A binder at this site on a winged helix-turn-helix domain-containing protein from Gammaproteobacteria faced a mixed chemical problem: arginines, polar amides and small hydrophobic patches all shared one surface. Every structure and outcome here came from prediction, and nothing was measured at the bench.

The target sequence was: MPISKQRNLSPQCEVILNHLRKGHTITQRSALMDFGVAALPRRIADLKELGYRIESVMEHNKLTGQRYARYSLKETK

The starting point was a helical minibinder of 79 residues: SYSELFKLLNALLELIEEMAEKHPSEEIDELVEQFEQLIDDVKEFVKKVKSPKLDKYLMEEVKEGAQDYYDLVIDEINS

Folding the sequences together gives this model.
């Protein structure tokens, strides 16, 4: 298997993946506040390289107008 | 110290903002905006956390995360 889903899965990637597998979504803010993960985009990129289908949707902060990504796992089953 | 950390984070933000201007990309813009949010969120988290041991973990994690953001911007430029 040229790319293994278990290969090099860091503890941070595992925590993020488990959260997404439960049907939850995640943002940079919640990754930091809830899981102590500072670079969510890096963890998402690592998971995508392992073959996980992760979608992102850009949202806006109602108070500041700033954009942020919300990630979800999309699996057929 | 957190003062030194925030100096580093703000310097990095200025750097990747400049890179985003020179290399227009939605992906880079998204990274810059999320890094900006990280700085704000770290400020908030520091005020909630009152443990010197946890402070060390947080500073190390944020420094590594900042490097990851920089690397992601560089990767996008080179893509």
């Amino acid at each position: 298997m040229p790319i293994s889903k278990q290969r090099n899965l860091s503890p941070q990637c595992e925590v993020i993946l488990n959260h997404l597998r439960k049907g939850h979504t995640i943002t940079q803010r919640s990754a930091l506040m809830d899981f102590g993960v500072a670079a969510l985009p890096r963890r998402i990129a690592d998971l995508k390289e392992l073959g996980y289908r992760i979608e992102s949707v850009m949202e806006h902060n109602k108070l500041t107008g700033q954009r942020y990504a919300r990630y979800s796992l999309k699996e057929t089953k | 110290s957190y003062s030194e950390l925030f100096k580093l984070l703000n310097a990095l933000l200025e750097l990747i903002e400049e890179m985003a201007e020179k290399h227009p990309s939605e992906e880079i813009d998204e990274l810059v905006e999320q890094f900006e949010q990280l700085i704000d969120d770290v400020k908030e988290f520091v005020k909630k956390v009152k443990s010197p041991k946890l402070d060390k973990y947080l500073m190390e994690e944020v420094k590594e995360g900042a490097q990851d953001y920089y690397d992601l911007v560089i990767d996008e430029i080179n893509s």

All mutations were in the binder. Each design was built on the incumbent, the best design so far, and its mutations were carried forward only if it displaced that incumbent.

The first design combined E36Q and F45Q in helix 2. E36 had no steady partner, while F45 rested on target M33. The computed verdict was improved binding, and both mutations entered the incumbent. Q36 brushed target Q66, and Q45 grazed target L32 and M33. Such light contacts did not explain the gain, and neither mutation could be credited alone.

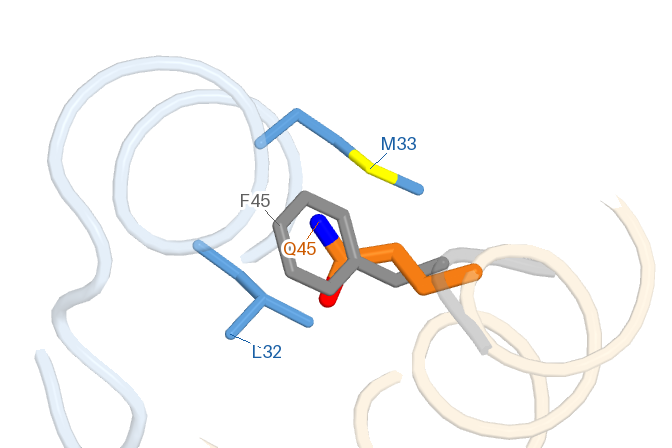
F45Q beside target L32 and M33, with the old side chain gray, the new one orange and target residues blue. The close-ups each come from a single predicted structure, whose polar contacts are dashed; the text follows the consensus of the predictions, so the two can differ.

G65E changed a helix 3 glycine that lay just against target A38 and A39. The prediction made this a likely large setback. The binder could no longer be placed with confidence, which suggested that the helix passed too close to the target loop to admit a glutamate.

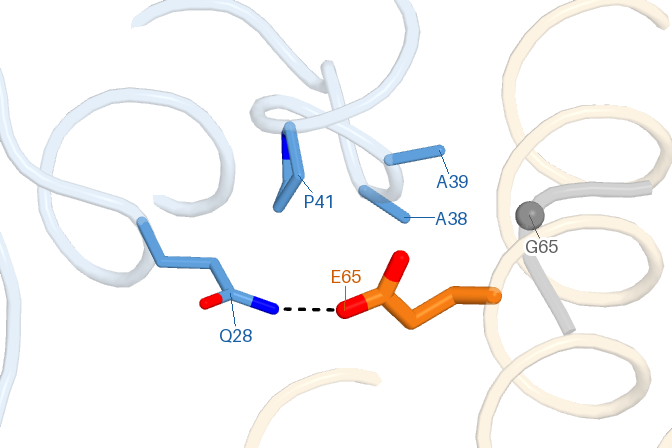
G65E with target Q28, A38, A39 and P41.

Next came Q34M with D75G. Q34, in helix 2, skimmed target Q28, P41, A69 and Y71, and D75, in helix 3, formed a salt bridge with target R42. Per the model, binding moved neither up nor down. M34 settled on target P41 and G75 lost the bridge, so a hydrophobic gain may have offset an electrostatic loss.

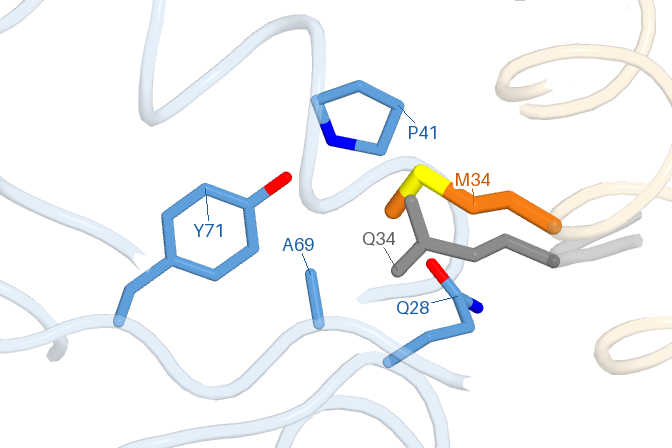
Q34M with target Q28, P41, A69 and Y71.

D29A trimmed a helix 2 aspartate that only just reached target R67. The predicted verdict was essentially unchanged binding. A29 made no lasting contact, and the acid had probably contributed little.

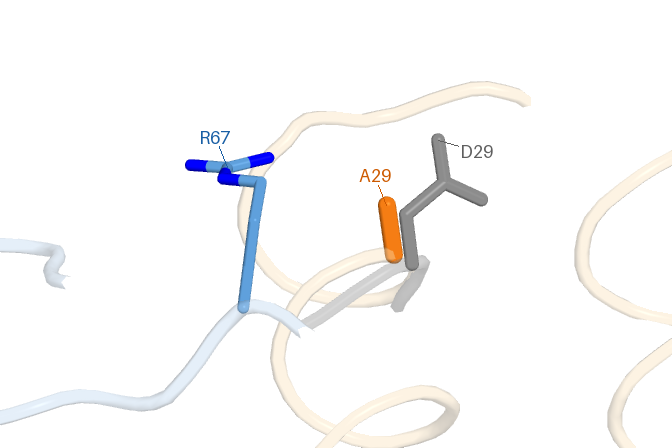
D29A beside target R67.

D41L was paired with Y70F. In helix 2, D41 lay against target R29 and M33 and formed a salt bridge with the arginine; Y70, in helix 3, had no regular partner. As modelled, the pair was likely a wash. L41 packed against target Q28, R29 and M33, perhaps making up for the lost bridge, while F70 stayed out of the interface.

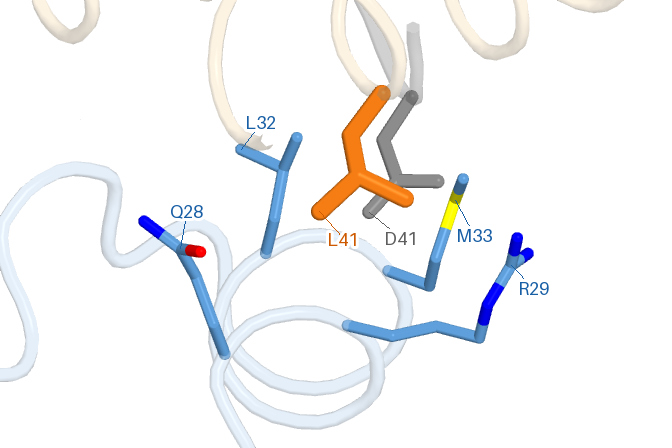
D41L with target Q28, R29, L32 and M33.

Q36Y and D41Q changed the glutamine brushing target Q66 and that same aspartate at target R29. Modelled binding moved downward. Y36 found no steady partner, and Q41 kept the packing without the salt bridge. Since the leucine design had given up that bridge at no net cost, its loss was at most a partial explanation.

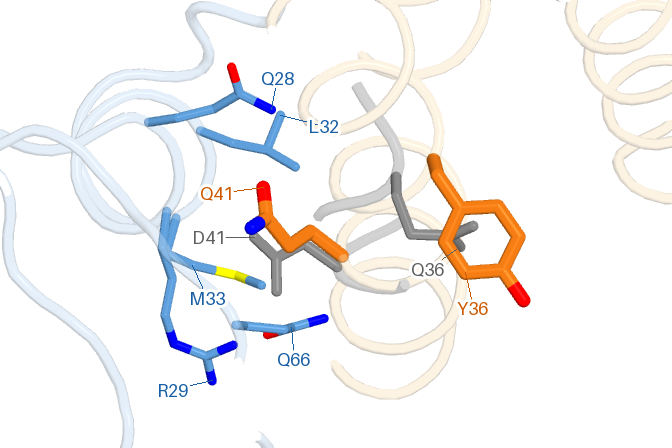
D41Q and Q36Y with target Q28, R29, L32, M33 and Q66.

Q37D came with G65V. Q37, in helix 2, lightly touched target R29 and Q66, and G65 faced target A38 and A39. The computed verdict was greatly reduced binding, and no reliable arrangement of the complex emerged. Crowding at binder position 65 was again plausible, though D37 may have shared the blame.

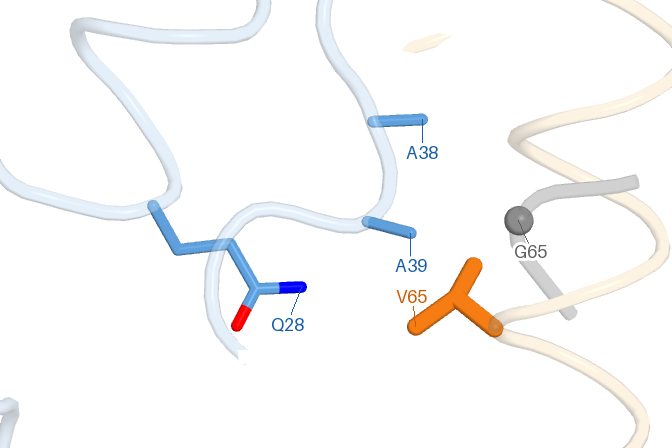
G65V with target Q28, A38 and A39.

E30F replaced a helix 2 glutamate that leaned on M58 in a target strand. It was predicted to be a likely improvement, and joined E36Q and F45Q in the incumbent. F30 covered both target M58 and A69, a nonpolar patch that presumably suited a ring better than a carboxylate. Nearby, binder Q34 gained hydrogen bonds from its own backbone to target Q28 and to the backbone of target R67, while binder Q37 settled against target Q66.

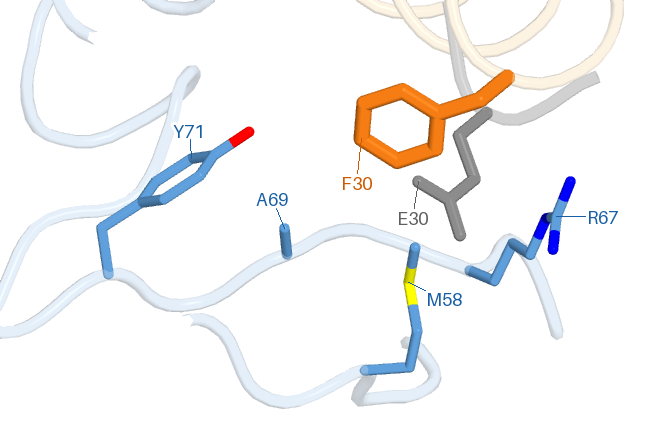
E30F with target M58, R67, A69 and Y71.

Q34L altered that hydrogen-bonding glutamine, and Q45F restored the original ring where Q45 grazed target L32 and M33. Per the model, binding stayed about level. L34 kept the backbone bond to target Q28 and exchanged the bond to target R67 for packing on target Y68, while F45 returned to target M33. The added packing may have balanced the lost bond.

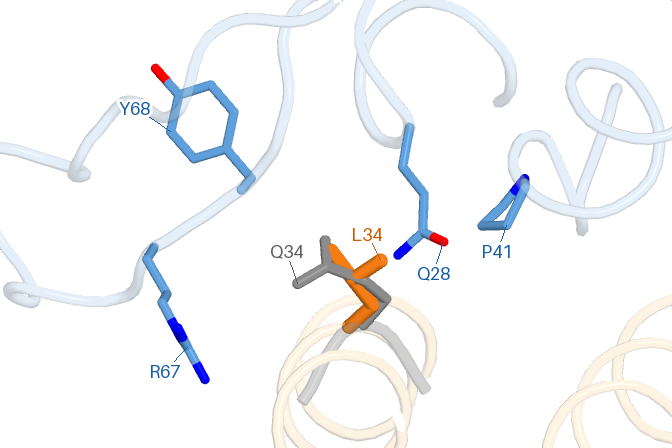
Q34L with target Q28, P41, R67 and Y68.

E33A and E61N removed two acids. E33, in helix 2, lay along target R67 in a salt bridge. E61, in helix 3, packed on target G36 and A38 and hydrogen-bonded to target Q12 and the A38 backbone. The predicted verdict was reduced binding. A33 lost contact, and N61 made only a hydrogen bond to the backbone of target G36. Either loss could have mattered, as could the accompanying loosening at binder Q34 and Q37.

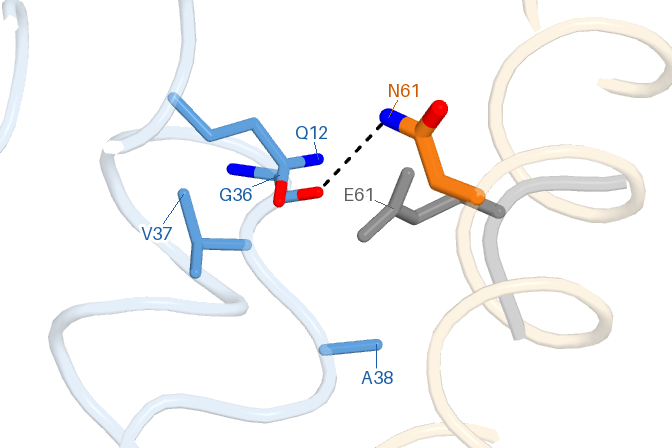
E61N with target Q12, G36, V37 and A38.

Q37Y and D41H introduced two rings. In the incumbent, Q37 packed on target Q66 and bonded to the target R67 backbone, while D41 held target R29 and M33. The model marked this as a likely setback. Y37 lay on target Q66 and Y68 without the hydrogen bond, and H41 touched target R29 without the salt bridge. Here, packing apparently failed to repay the polar losses.

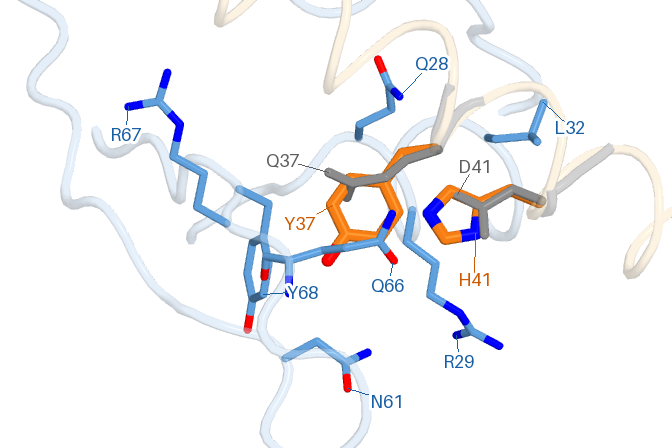
Q37Y and D41H with target Q28, R29, L32, N61, Q66, R67 and Y68.

E33D shortened the acid at target R67, and Y69M replaced a helix 3 tyrosine that bonded to target Q28 and covered target A39 and P41. Predicted binding hardly moved. D33 preserved the salt bridge, and M69 kept the packing. The tyrosine's hydrogen bond seemed dispensable, although new contacts, including a bond from binder D40 to target Q66, may have compensated.

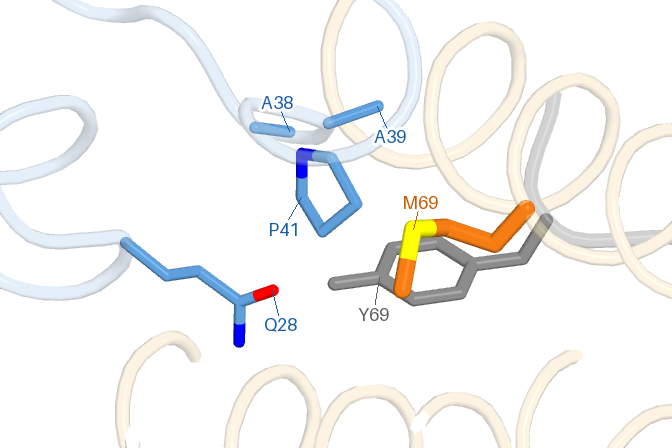
Y69M with target Q28, A38, A39 and P41.

E44V changed a helix 2 glutamate that paired with target R29 and rested on target M33. The computed verdict was roughly unchanged binding. V44 only grazed that methionine, but binder Q45 closed onto target L32 and M33. With binder D41 still bridging to the arginine, the second acid was probably redundant.

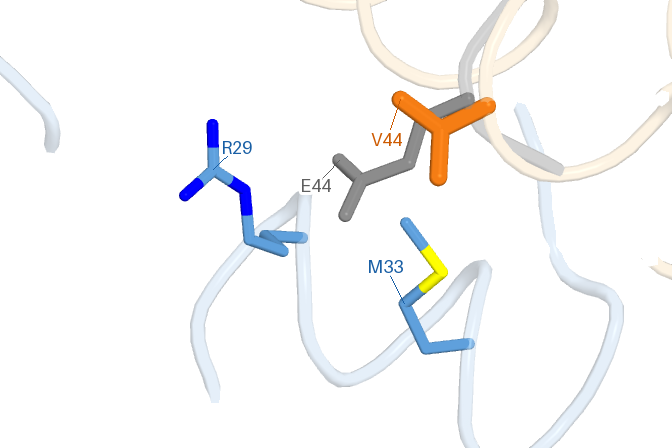
E44V with target R29 and M33.

D71E lengthened a helix 3 acid at the fringe of target R42. By prediction it was likely a wash. E71 made the same glancing contact, so the extra reach seemed to add nothing.

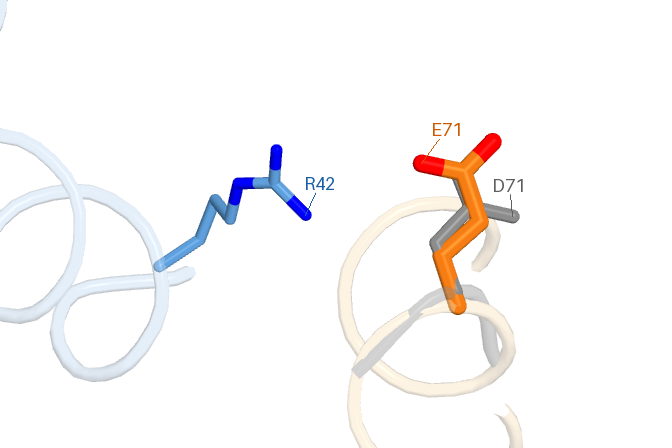
D71E beside target R42.

E26K reversed the charge of a helix 2 residue salt-bridged to target R67. Per the model, binding went neither up nor down. K26 remained only faintly in touch with the arginine, for which binder E33 was perhaps partner enough.

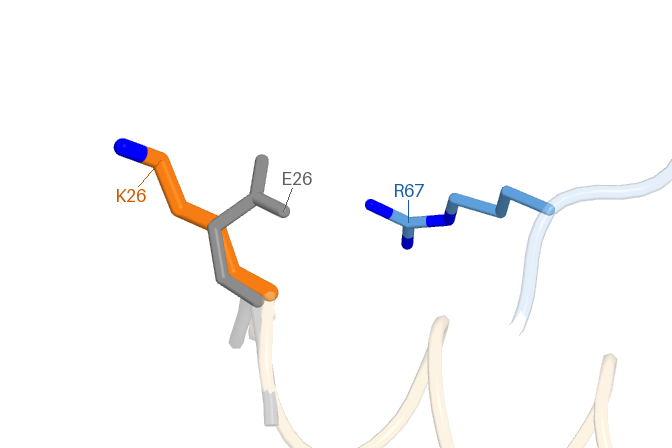
E26K beside target R67.

D29P and Q37D changed the aspartate at the edge of target R67 and the glutamine holding target Q66 and the R67 backbone. The predicted verdict was sharply reduced binding. P29 had no stable contact, and D37 made only a hydrogen bond to target Q66. Binder Q34 also lost its bond to target R67, and binder D75 its bridge to target R42. Proline may have distorted the helix where alanine had been tolerated, or the shorter D37 may have fallen short of the target backbone.

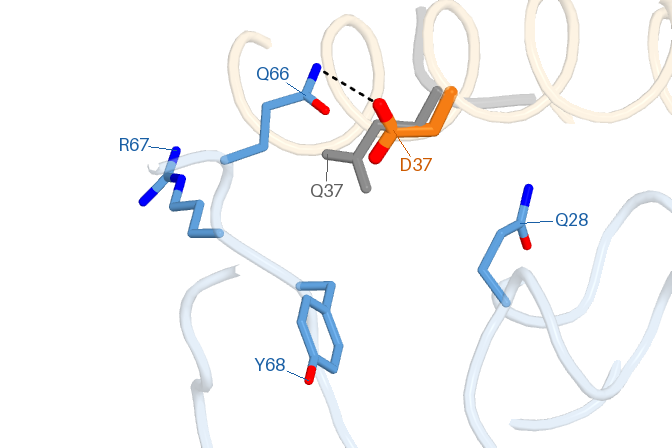
Q37D with target Q28, Q66, R67 and Y68.

E26Q neutralized an acid paired with target R67, while Q34Y enlarged the residue bonded to target Q28 and R67. As computed, this was likely a major setback. Q26 lost contact, and Y34 pressed on target Q28, P41 and Y68 and bonded to the target A69 backbone. Binder D75 let go of target R42. Since E26K had been tolerated, suspicion fell on the tyrosine, whose bulk may have shifted the binder where methionine and leucine had fitted.

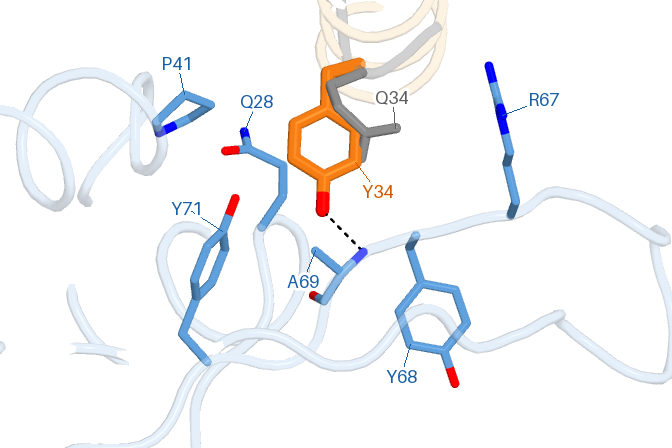
Q34Y with target Q28, P41, R67, Y68, A69 and Y71.

D40R changed a helix 2 acid that skimmed target Q66, and E61D shortened the glutamate engaging target Q12, G36 and A38. Modelled binding moved steeply downward. R40 remained peripheral, D61 kept the hydrogen bonds but lost the packing, and binder Q37 released target Q66 and R67. Shorter reach at binder position 61 or added positive charge near a basic surface could each have been responsible.

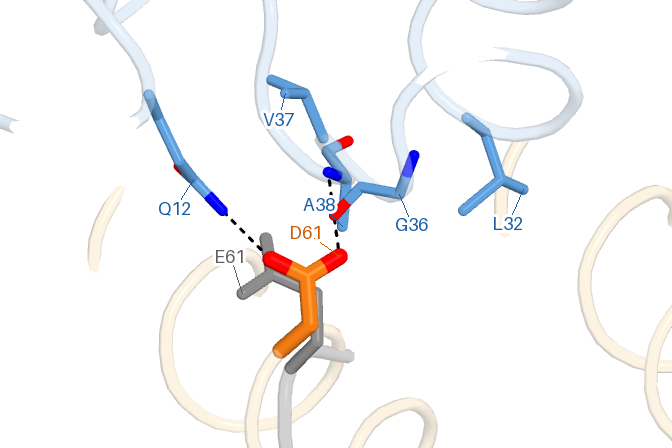
E61D with target Q12, L32, G36, V37 and A38.

E33R and G65A changed the acid lying along target R67 and the glycine facing target A38 and A39. The computed verdict was much weaker binding. R33 put a positive charge beside the target arginine, A65 packed on both alanines, and binder Q34 lost its bond to the target R67 backbone. Repulsion was a plausible cause, though even a methyl group may have crowded the loop.

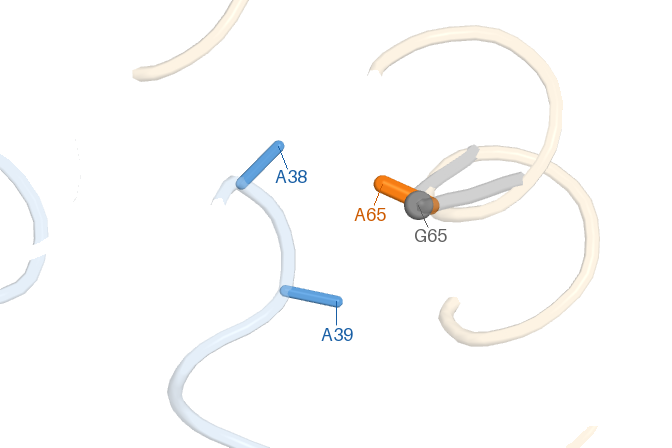
G65A with target A38 and A39.

The best design overall carried E30F, E36Q and F45Q. It had a confidently modelled interface and was predicted to be far better than the start.

Its sequence was: SYSELFKLLNALLELIEEMAEKHPSEEIDFLVEQFQQLIDDVKEQVKKVKSPKLDKYLMEEVKEGAQDYYDLVIDEINS

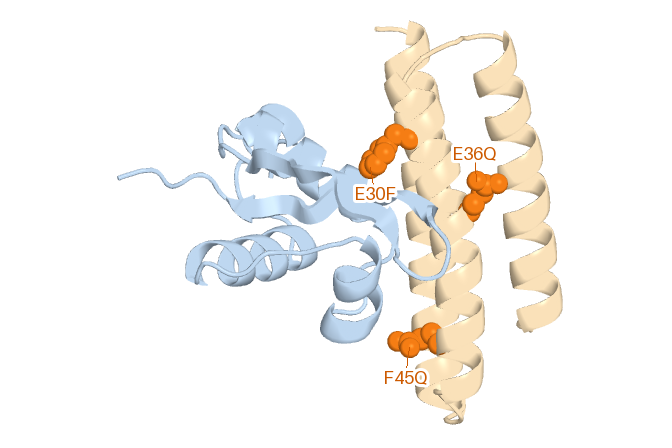
The whole final complex, with the target pale blue, the binder pale orange and the side chains changed by E30F, E36Q and F45Q as orange spheres.

The predictions favored a binder that presented hydrophobic side chains and selected acids along helices 2 and 3. The clearest preference was for phenylalanine over glutamate at binder position 30, over target M58 and A69. Binder L31, L38, Y69 and L72 covered target A38, A39 and P41; methionine appeared acceptable at 69, and the leucines were never varied. Glutamines at binder 34 and 37 suited the backbone of target R67, with flexible nonpolar residues also tolerated at 34.

The predictions also favored an acid at binder 33 for target R67 and a full-length glutamate at binder 61 for target Q12 and A38, though that evidence came from paired mutations. Binder 41, facing target R29, accepted aspartate or leucine. Binder D68 bridged to target R43 but went untested, while the acids at binder 26, 29, 44 and possibly 75 looked individually expendable. Glycine remained the preferred residue at binder 65, since every design that replaced it fared far worse. With less certainty, the predictions argued against tyrosine at 34, aspartate or tyrosine at 37, arginine at 33 or 40, and proline within the binder's second helix.